The target is the C4-type zinc ribbon domain-containing protein from Eisenbacteria bacterium.

Target sequence: MNDQLQALVALQDLDLLIREAKDPERATQEEELGFPLGGVDKLERTRERLAKQIDDRLLQLYERMSRRYDRVVVRVEGSVCLGCFMGLPTAATRRVSDSRRVENCENCGRILYRI

Starting minibinder sequence: DPGALERLLDAFERRGQRELVDDFRNFSDYEEYKRNPRRRRVVRKNMKAVLRMKARELGVDVDDFPELFDDDEDGAAFDAALAAAVERERRRRQ

Predicted starting complex, target first:
Amino acid sequence: MNDQLQALVALQDLDLLIREAKDPERATQEEELGFPLGGVDKLERTRERLAKQIDDRLLQLYERMSRRYDRVVVRVEGSVCLGCFMGLPTAATRRVSDSRRVENCENCGRILYRI
Amino acid sequence: DPGALERLLDAFERRGQRELVDDFRNFSDYEEYKRNPRRRRVVRKNMKAVLRMKARELGVDVDDFPELFDDDEDGAAFDAALAAAVERERRRRQ
């Protein structure tokens, strides 16, 4: 997987943790998984450092799409986008596996990756 | 049984598959799924294919989940199972 995509997936995971840490009703389980409520500032500083590792255009795309979707960077399983569950053309599926370029779902616009 | 999808997802989660389970429980396009019959047919087919593939990978017997995998005329059994899973996750999040 592309280093930029790895960083972006990590950024999304971190953003989900930050959102949950700011929601008191959900914070208890996250504390048990290693991110205590008092650590929101630490999470946000970590986010800042991680975001600096990401190409500005890719980060801007991610940030823009985050206003629409809770999950912007999604996996492809078989030939299916796991964001919208619509099918991808065979050529698009191959391009995601190649990992040389960032690929977007033709149906929903989400950023695609494969493990 | 409208709990079939949750039972399958629980089986996947017990076998360490968390990301796929979350993808199904947090299906953000569910409102579009409910409104659009053509999209419903396509998405249902793709969801079944993904679930079947992962079940084979994890050693889960799809025959234990006929509501999800047997052919039915309009997908009513699958749709009921999906609705239950998505609605249960929405209540858990509130």

Every structure and effect described here is computed rather than measured, with outcomes drawn from comparisons of predicted interfaces.

## Mutant 1: E57R

We begin in the binder's fourth helix with E57R. The original glutamate sits near a like charge, the target's E77. Predicted affinity stays about level, so we keep the starting design. The arginine finds no lasting partner, which suggests that this position is too peripheral for its charge to matter much.

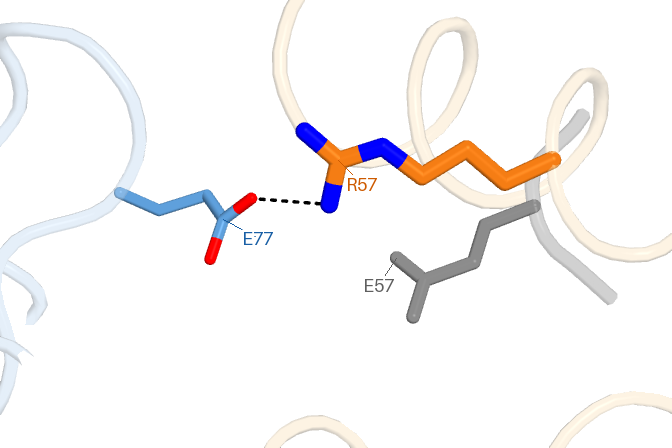
E57R beside the target's E77, with the old side chain in gray, the new one in orange and target residues in blue. Here and below, any dashes link polar atoms that lie close in one sampled model; the text follows the consensus of the predictions, so the two can differ.

## Mutant 2: Q17E

Q17E changes a binder loop residue that has no stable contact with the target. The mutant ranks alongside the starting design and is set aside. The glutamate only grazes the target's R75, apparently too loosely to profit from the opposite charge.

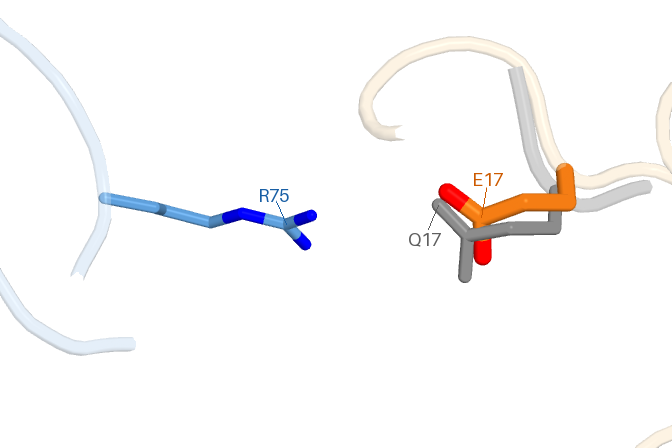
Q17E and the target's R75.

## Mutant 3: N46Q/K54L

N46Q/K54L alters the fourth helix. The binder's N46 rests against the target's V80 and hydrogen-bonds to the backbone of F85, while its K54 forms a salt bridge with the target's E77.

Predicted affinity falls, and we discard the pair. Q46 still touches V80 but loses the hydrogen bond, perhaps because it is too long, and L54 loses hold of the target. The binder's D23 also gives up its bridge to the target's R75. Either change could be responsible.

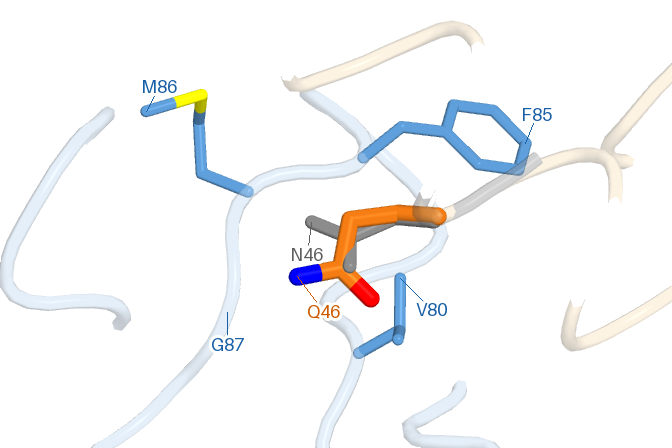
N46Q with the target's V80, F85, M86 and G87.

## Mutant 4: A49E

On the same helix, A49E replaces an alanine with no steady target contact. The ranking is essentially unchanged, and the starting design stays. The glutamate finds no partner either, and a salt bridge between the binder's R93 and the target's D70 disappears at no evident cost.

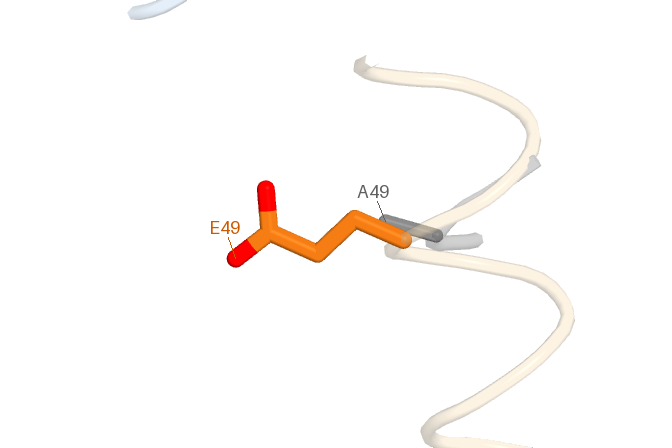
A49E, with no target residue near enough to draw.

## Mutant 5: Q17E/M53A

Now Q17E is combined with M53A in the fourth helix. The binder's Q17 has no regular partner, and its M53 only brushes the target's E77 and G78. This mutant scores level with the starting design, which we retain. E17 again skims the target's R75, and A53 makes no contact, so the methionine seems to contribute little.

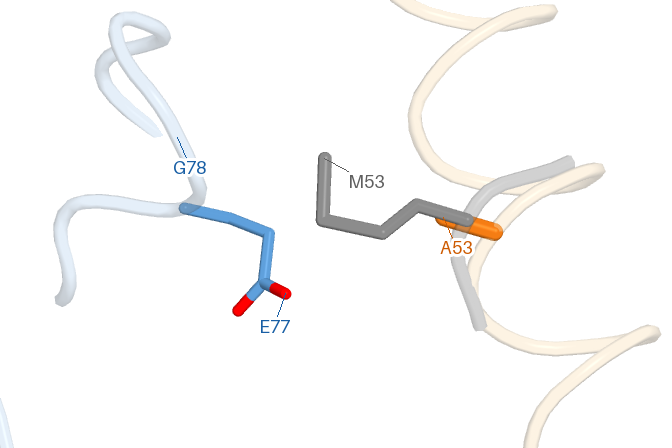
M53A near the target's E77 and G78.

## Mutant 6: E19V/S28D

Next comes E19V/S28D. In the binder's second helix, E19 lies against the target's R75 and forms a salt bridge with it. In the following loop, S28 hydrogen-bonds to the target's R110.

The pair is expected to enhance affinity and becomes the best design so far. V19 keeps the packing against R75 without the charge. D28 makes a salt bridge with R110 and hydrogen-bonds to the backbone of the target's D70 and R71, despite the nearby negative charge of D70. A better-anchored loop is a plausible reason, though neither change is tested alone.

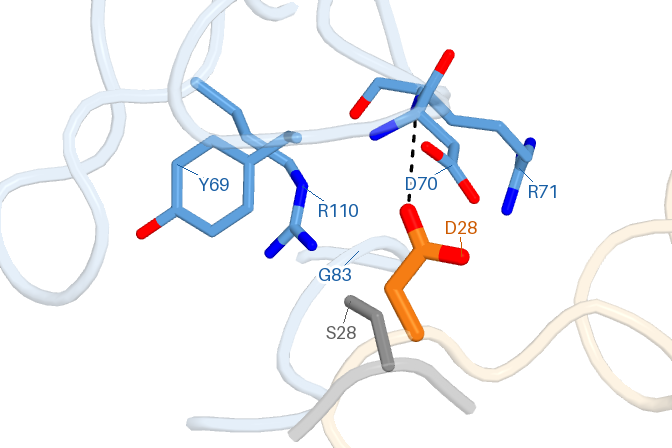
S28D among the target's Y69, D70, R71, G83 and R110.

## Mutant 7: F27K/D29E

F27K/D29E changes the loop residues on either side of the binder's D28. F27 packs against the target's F85, while D29 touches the target's C84 and pairs with R110.

The mutant ranks lower than the best design so far and is dropped. K27 has no stable contact, and E29 keeps the bridge to R110 while packing and hydrogen-bonding with the target's Y69. The whole binder shifts, pulling its V19 off the target's R75 and its D23 off L82. Lost aromatic packing may contribute, but we cannot separate it from the longer acid or the movement.

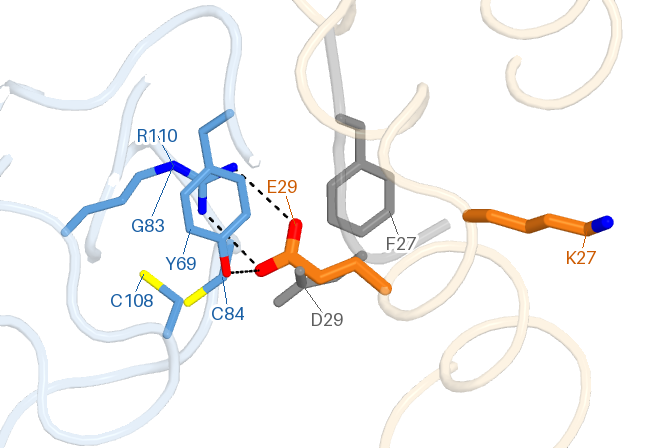
F27K/D29E with the old binder laid onto the new pose, near the target's Y69, C84 and R110.

## Mutant 8: F27N/M53R

In F27N/M53R, the binder's F27 starts against the target's F85, and its M53 now leans on the target's E77. Predicted affinity hardly moves, so the best design so far stands.

The binder shifts again. N27 settles against the target's Y69, R53 forms a salt bridge with E77, and the binder's V21 comes to rest on F85. These contacts may compensate for the missing ring, so F27 is not indispensable in every setting.

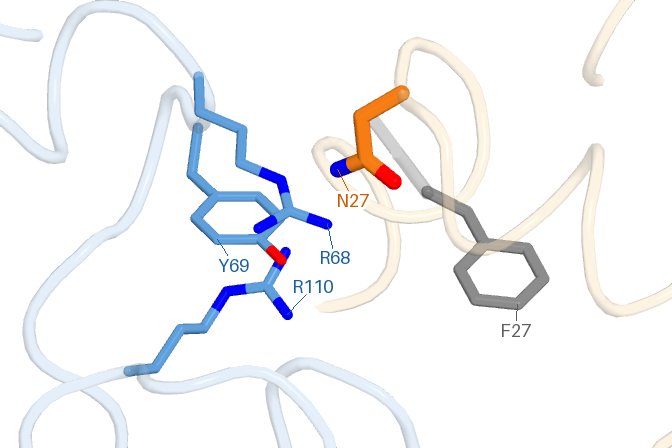
F27N with the old binder laid onto the new pose, near the target's R68, Y69 and R110.

## Mutant 9: D28S/D29G

D28S/D29G replaces neighbouring acids in the binder's loop. Both form salt bridges with the target's R110; D28 also bonds to the backbone of the target's D70 and R71, and D29 touches C84.

This mutant scores below the best design so far, and we leave it behind. S28 manages a hydrogen bond to R110, while G29 scarcely reaches the target's G83. The loop probably benefits from negative charge facing R110, although glycine may also make it floppier.

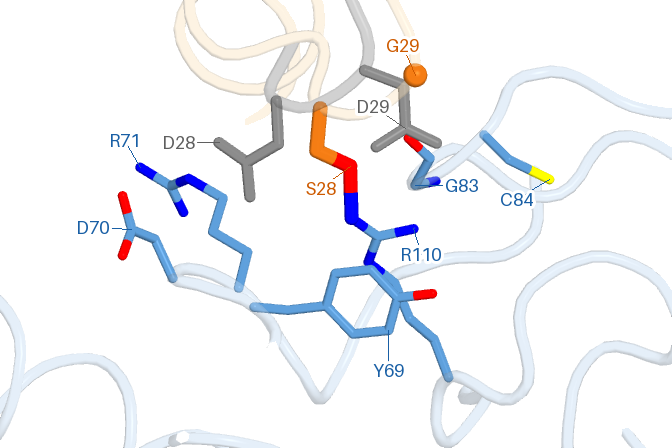
D28S/D29G with the target's D70, R71, G83, C84 and R110.

## Mutant 10: D23A

D23A takes us back to the second helix, where the binder's aspartate forms a salt bridge with the target's R71 and packs against L82.

Predicted affinity rises, and we carry this change forward. A23 keeps the L82 contact, the binder's L20 joins it there, and the binder's N26 settles against R71. A charged group is costly to strip of water beside a greasy leucine, and the salt bridge may not have repaid that cost.

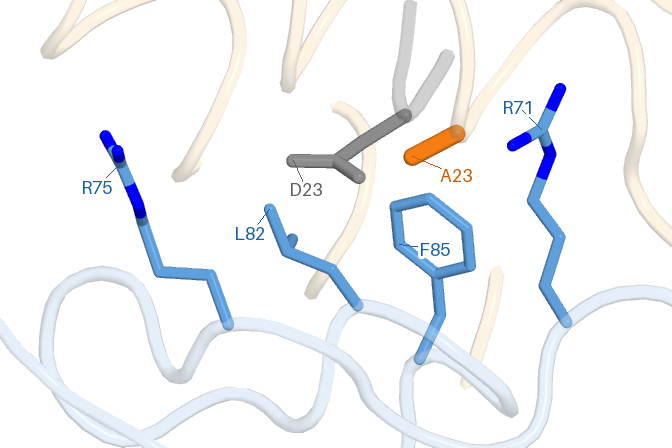
D23A with the target's R71, R75, L82 and F85.

## Mutant 11: M53L

M53L swaps the binder methionine lying against the target's E77 for a branched side chain. It ranks about even with the best design so far and is not kept. The leucine makes no persistent contact, further evidence that position 53 bears little load.

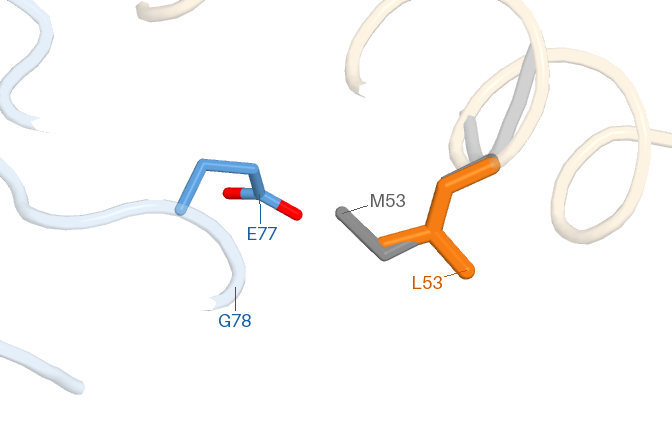
M53L near the target's E77 and G78.

## Mutant 12: D22R

D22R reverses a charge in the binder's second helix, where the aspartate only just touches the target's R71. The change is expected to reduce affinity sharply, and we reject it. The mutant cannot be placed on the target with confidence, so there are no new contacts to interpret. Repulsion from R71 is a reasonable guess.

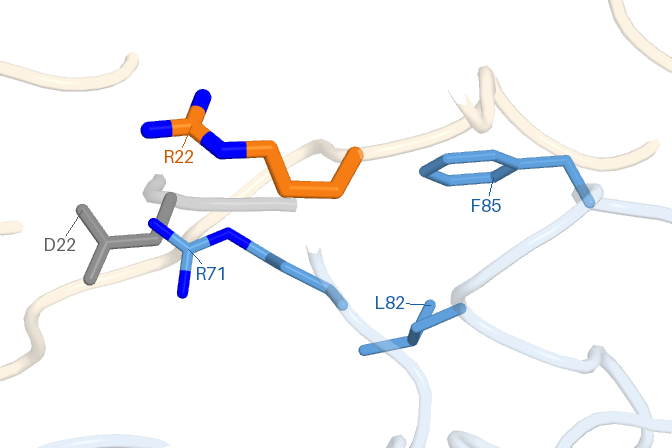
D22R laid onto the earlier design's pose, with the target's R71, L82 and F85.

## Mutant 13: Q17E/A23H

Q17E/A23H combines changes at the binder's Q17, which still lacks a steady partner, and its A23, which touches the target's L82.

The mutant ranks higher and becomes the best design so far. H23 packs against the target's R71, V74 and L82 and hydrogen-bonds to the L82 backbone. E17 now forms a salt bridge with the target's R75, as does the binder's D22 with R71, while its D28 loses the backbone hydrogen bonds.

Q17E made no difference earlier, but its surroundings have changed, including the loss of the binder's acids at 19 and 23. The gain could come from either change or both.

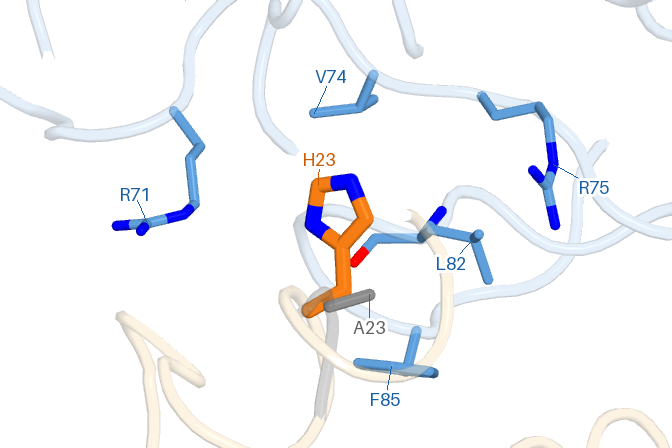
A23H with the target's R71, V74, R75, L82 and F85.

## Mutant 14: Q94Y

Q94Y alters the binder's C-terminal residue, which makes glancing contact with the target's E25. Predicted affinity holds steady, and the glutamine stays. The tyrosine does not engage the target, as we might expect at a loose chain end.

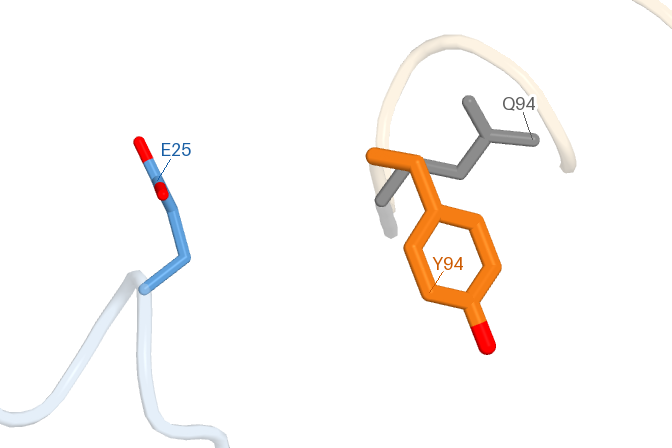
Q94Y and the target's E25.

## Mutant 15: N26Y/F27V

With N26Y/F27V we return to the binder's loop, where N26 lies against the target's R71 and F27 against its F85.

Predicted affinity falls, so neither change is kept. Y26 packs and hydrogen-bonds with the target's D70, but V27 loses touch with the target, and the binder's H23 loses its bond to the L82 backbone. New polar contacts from the binder's D28 and D29 apparently fail to compensate, though the blame cannot be pinned on one change.

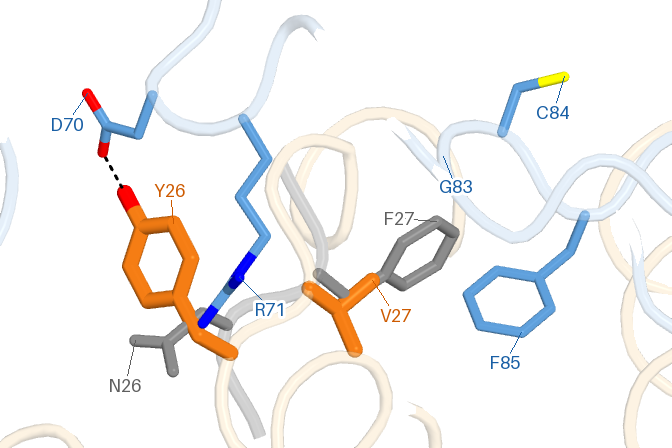
N26Y/F27V with the target's D70, R71, C84 and F85.

## Mutant 16: H23N

H23N replaces the binder histidine that touches the target's R71, V74 and L82 and bonds to the L82 backbone. The mutant scores about the same as the best design so far, and we keep the histidine. N23 retains only the packing on L82, where the binder's L20 returns. The histidine's extra contacts therefore look replaceable, and avoiding the original negative charge may matter more.

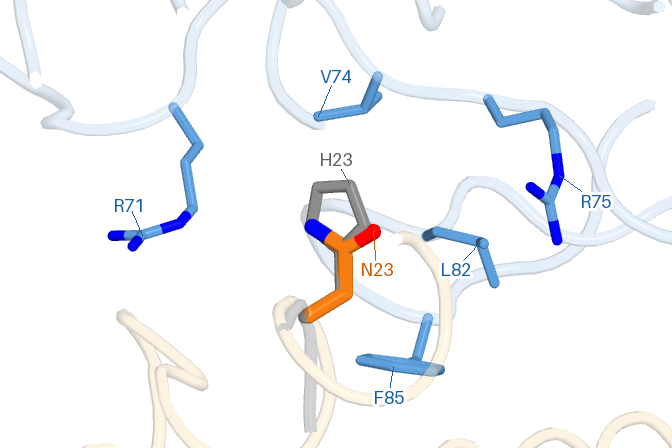
H23N with the target's R71, V74, R75, L82 and F85.

## What the target wants

The best design overall is mutant 13, carrying Q17E/E19V/D23H/S28D relative to the start. It ranks far higher than the starting design, and its interface is predicted with confidence.

Final sequence: DPGALERLLDAFERRGERVLVDHFRNFDDYEEYKRNPRRRRVVRKNMKAVLRMKARELGVDVDDFPELFDDDEDGAAFDAALAAAVERERRRRQ

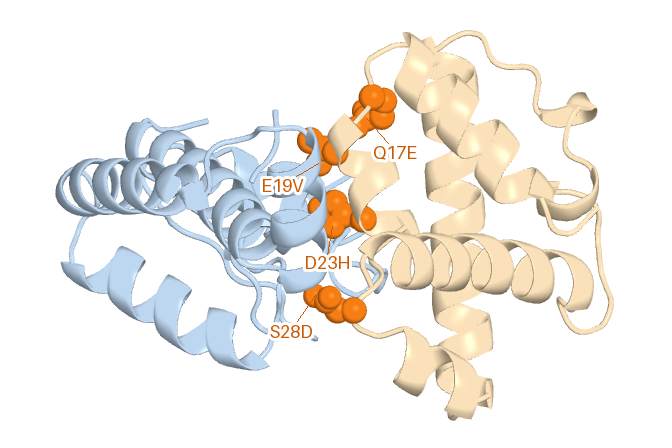
The final complex, with the target in pale blue, the binder in pale orange and side chains that differ from the start as orange spheres.

The predictions favor a binder that covers the target's hydrophobic V80, L82, F85 and M86. The binder's F24, F27, V43 and M47 gather around F85, its V50 reaches V80 and L82, and its R39 and V42 meet M86. Of these, only F27 is varied, always alongside another change, and keeping the aromatic ring looks safest. Binder position 23, against L82, favors an uncharged residue such as histidine or asparagine, with alanine also preferred to aspartate.

Around that patch, the predictions favor complementary charges: acids at binder positions 17, 22 and 28 facing the target's R75, R71 and R110, with V19 also packing against R75. The binder's N46, bonded to the F85 backbone, and K54, paired with the target's E77, are worth preserving, though they are only tested together. Binder positions 49, 53, 57 and 94 tolerate the changes tried and offer no gain. The things to avoid are an acid at 23, stripping the acids from both 28 and 29, and above all an arginine at 22.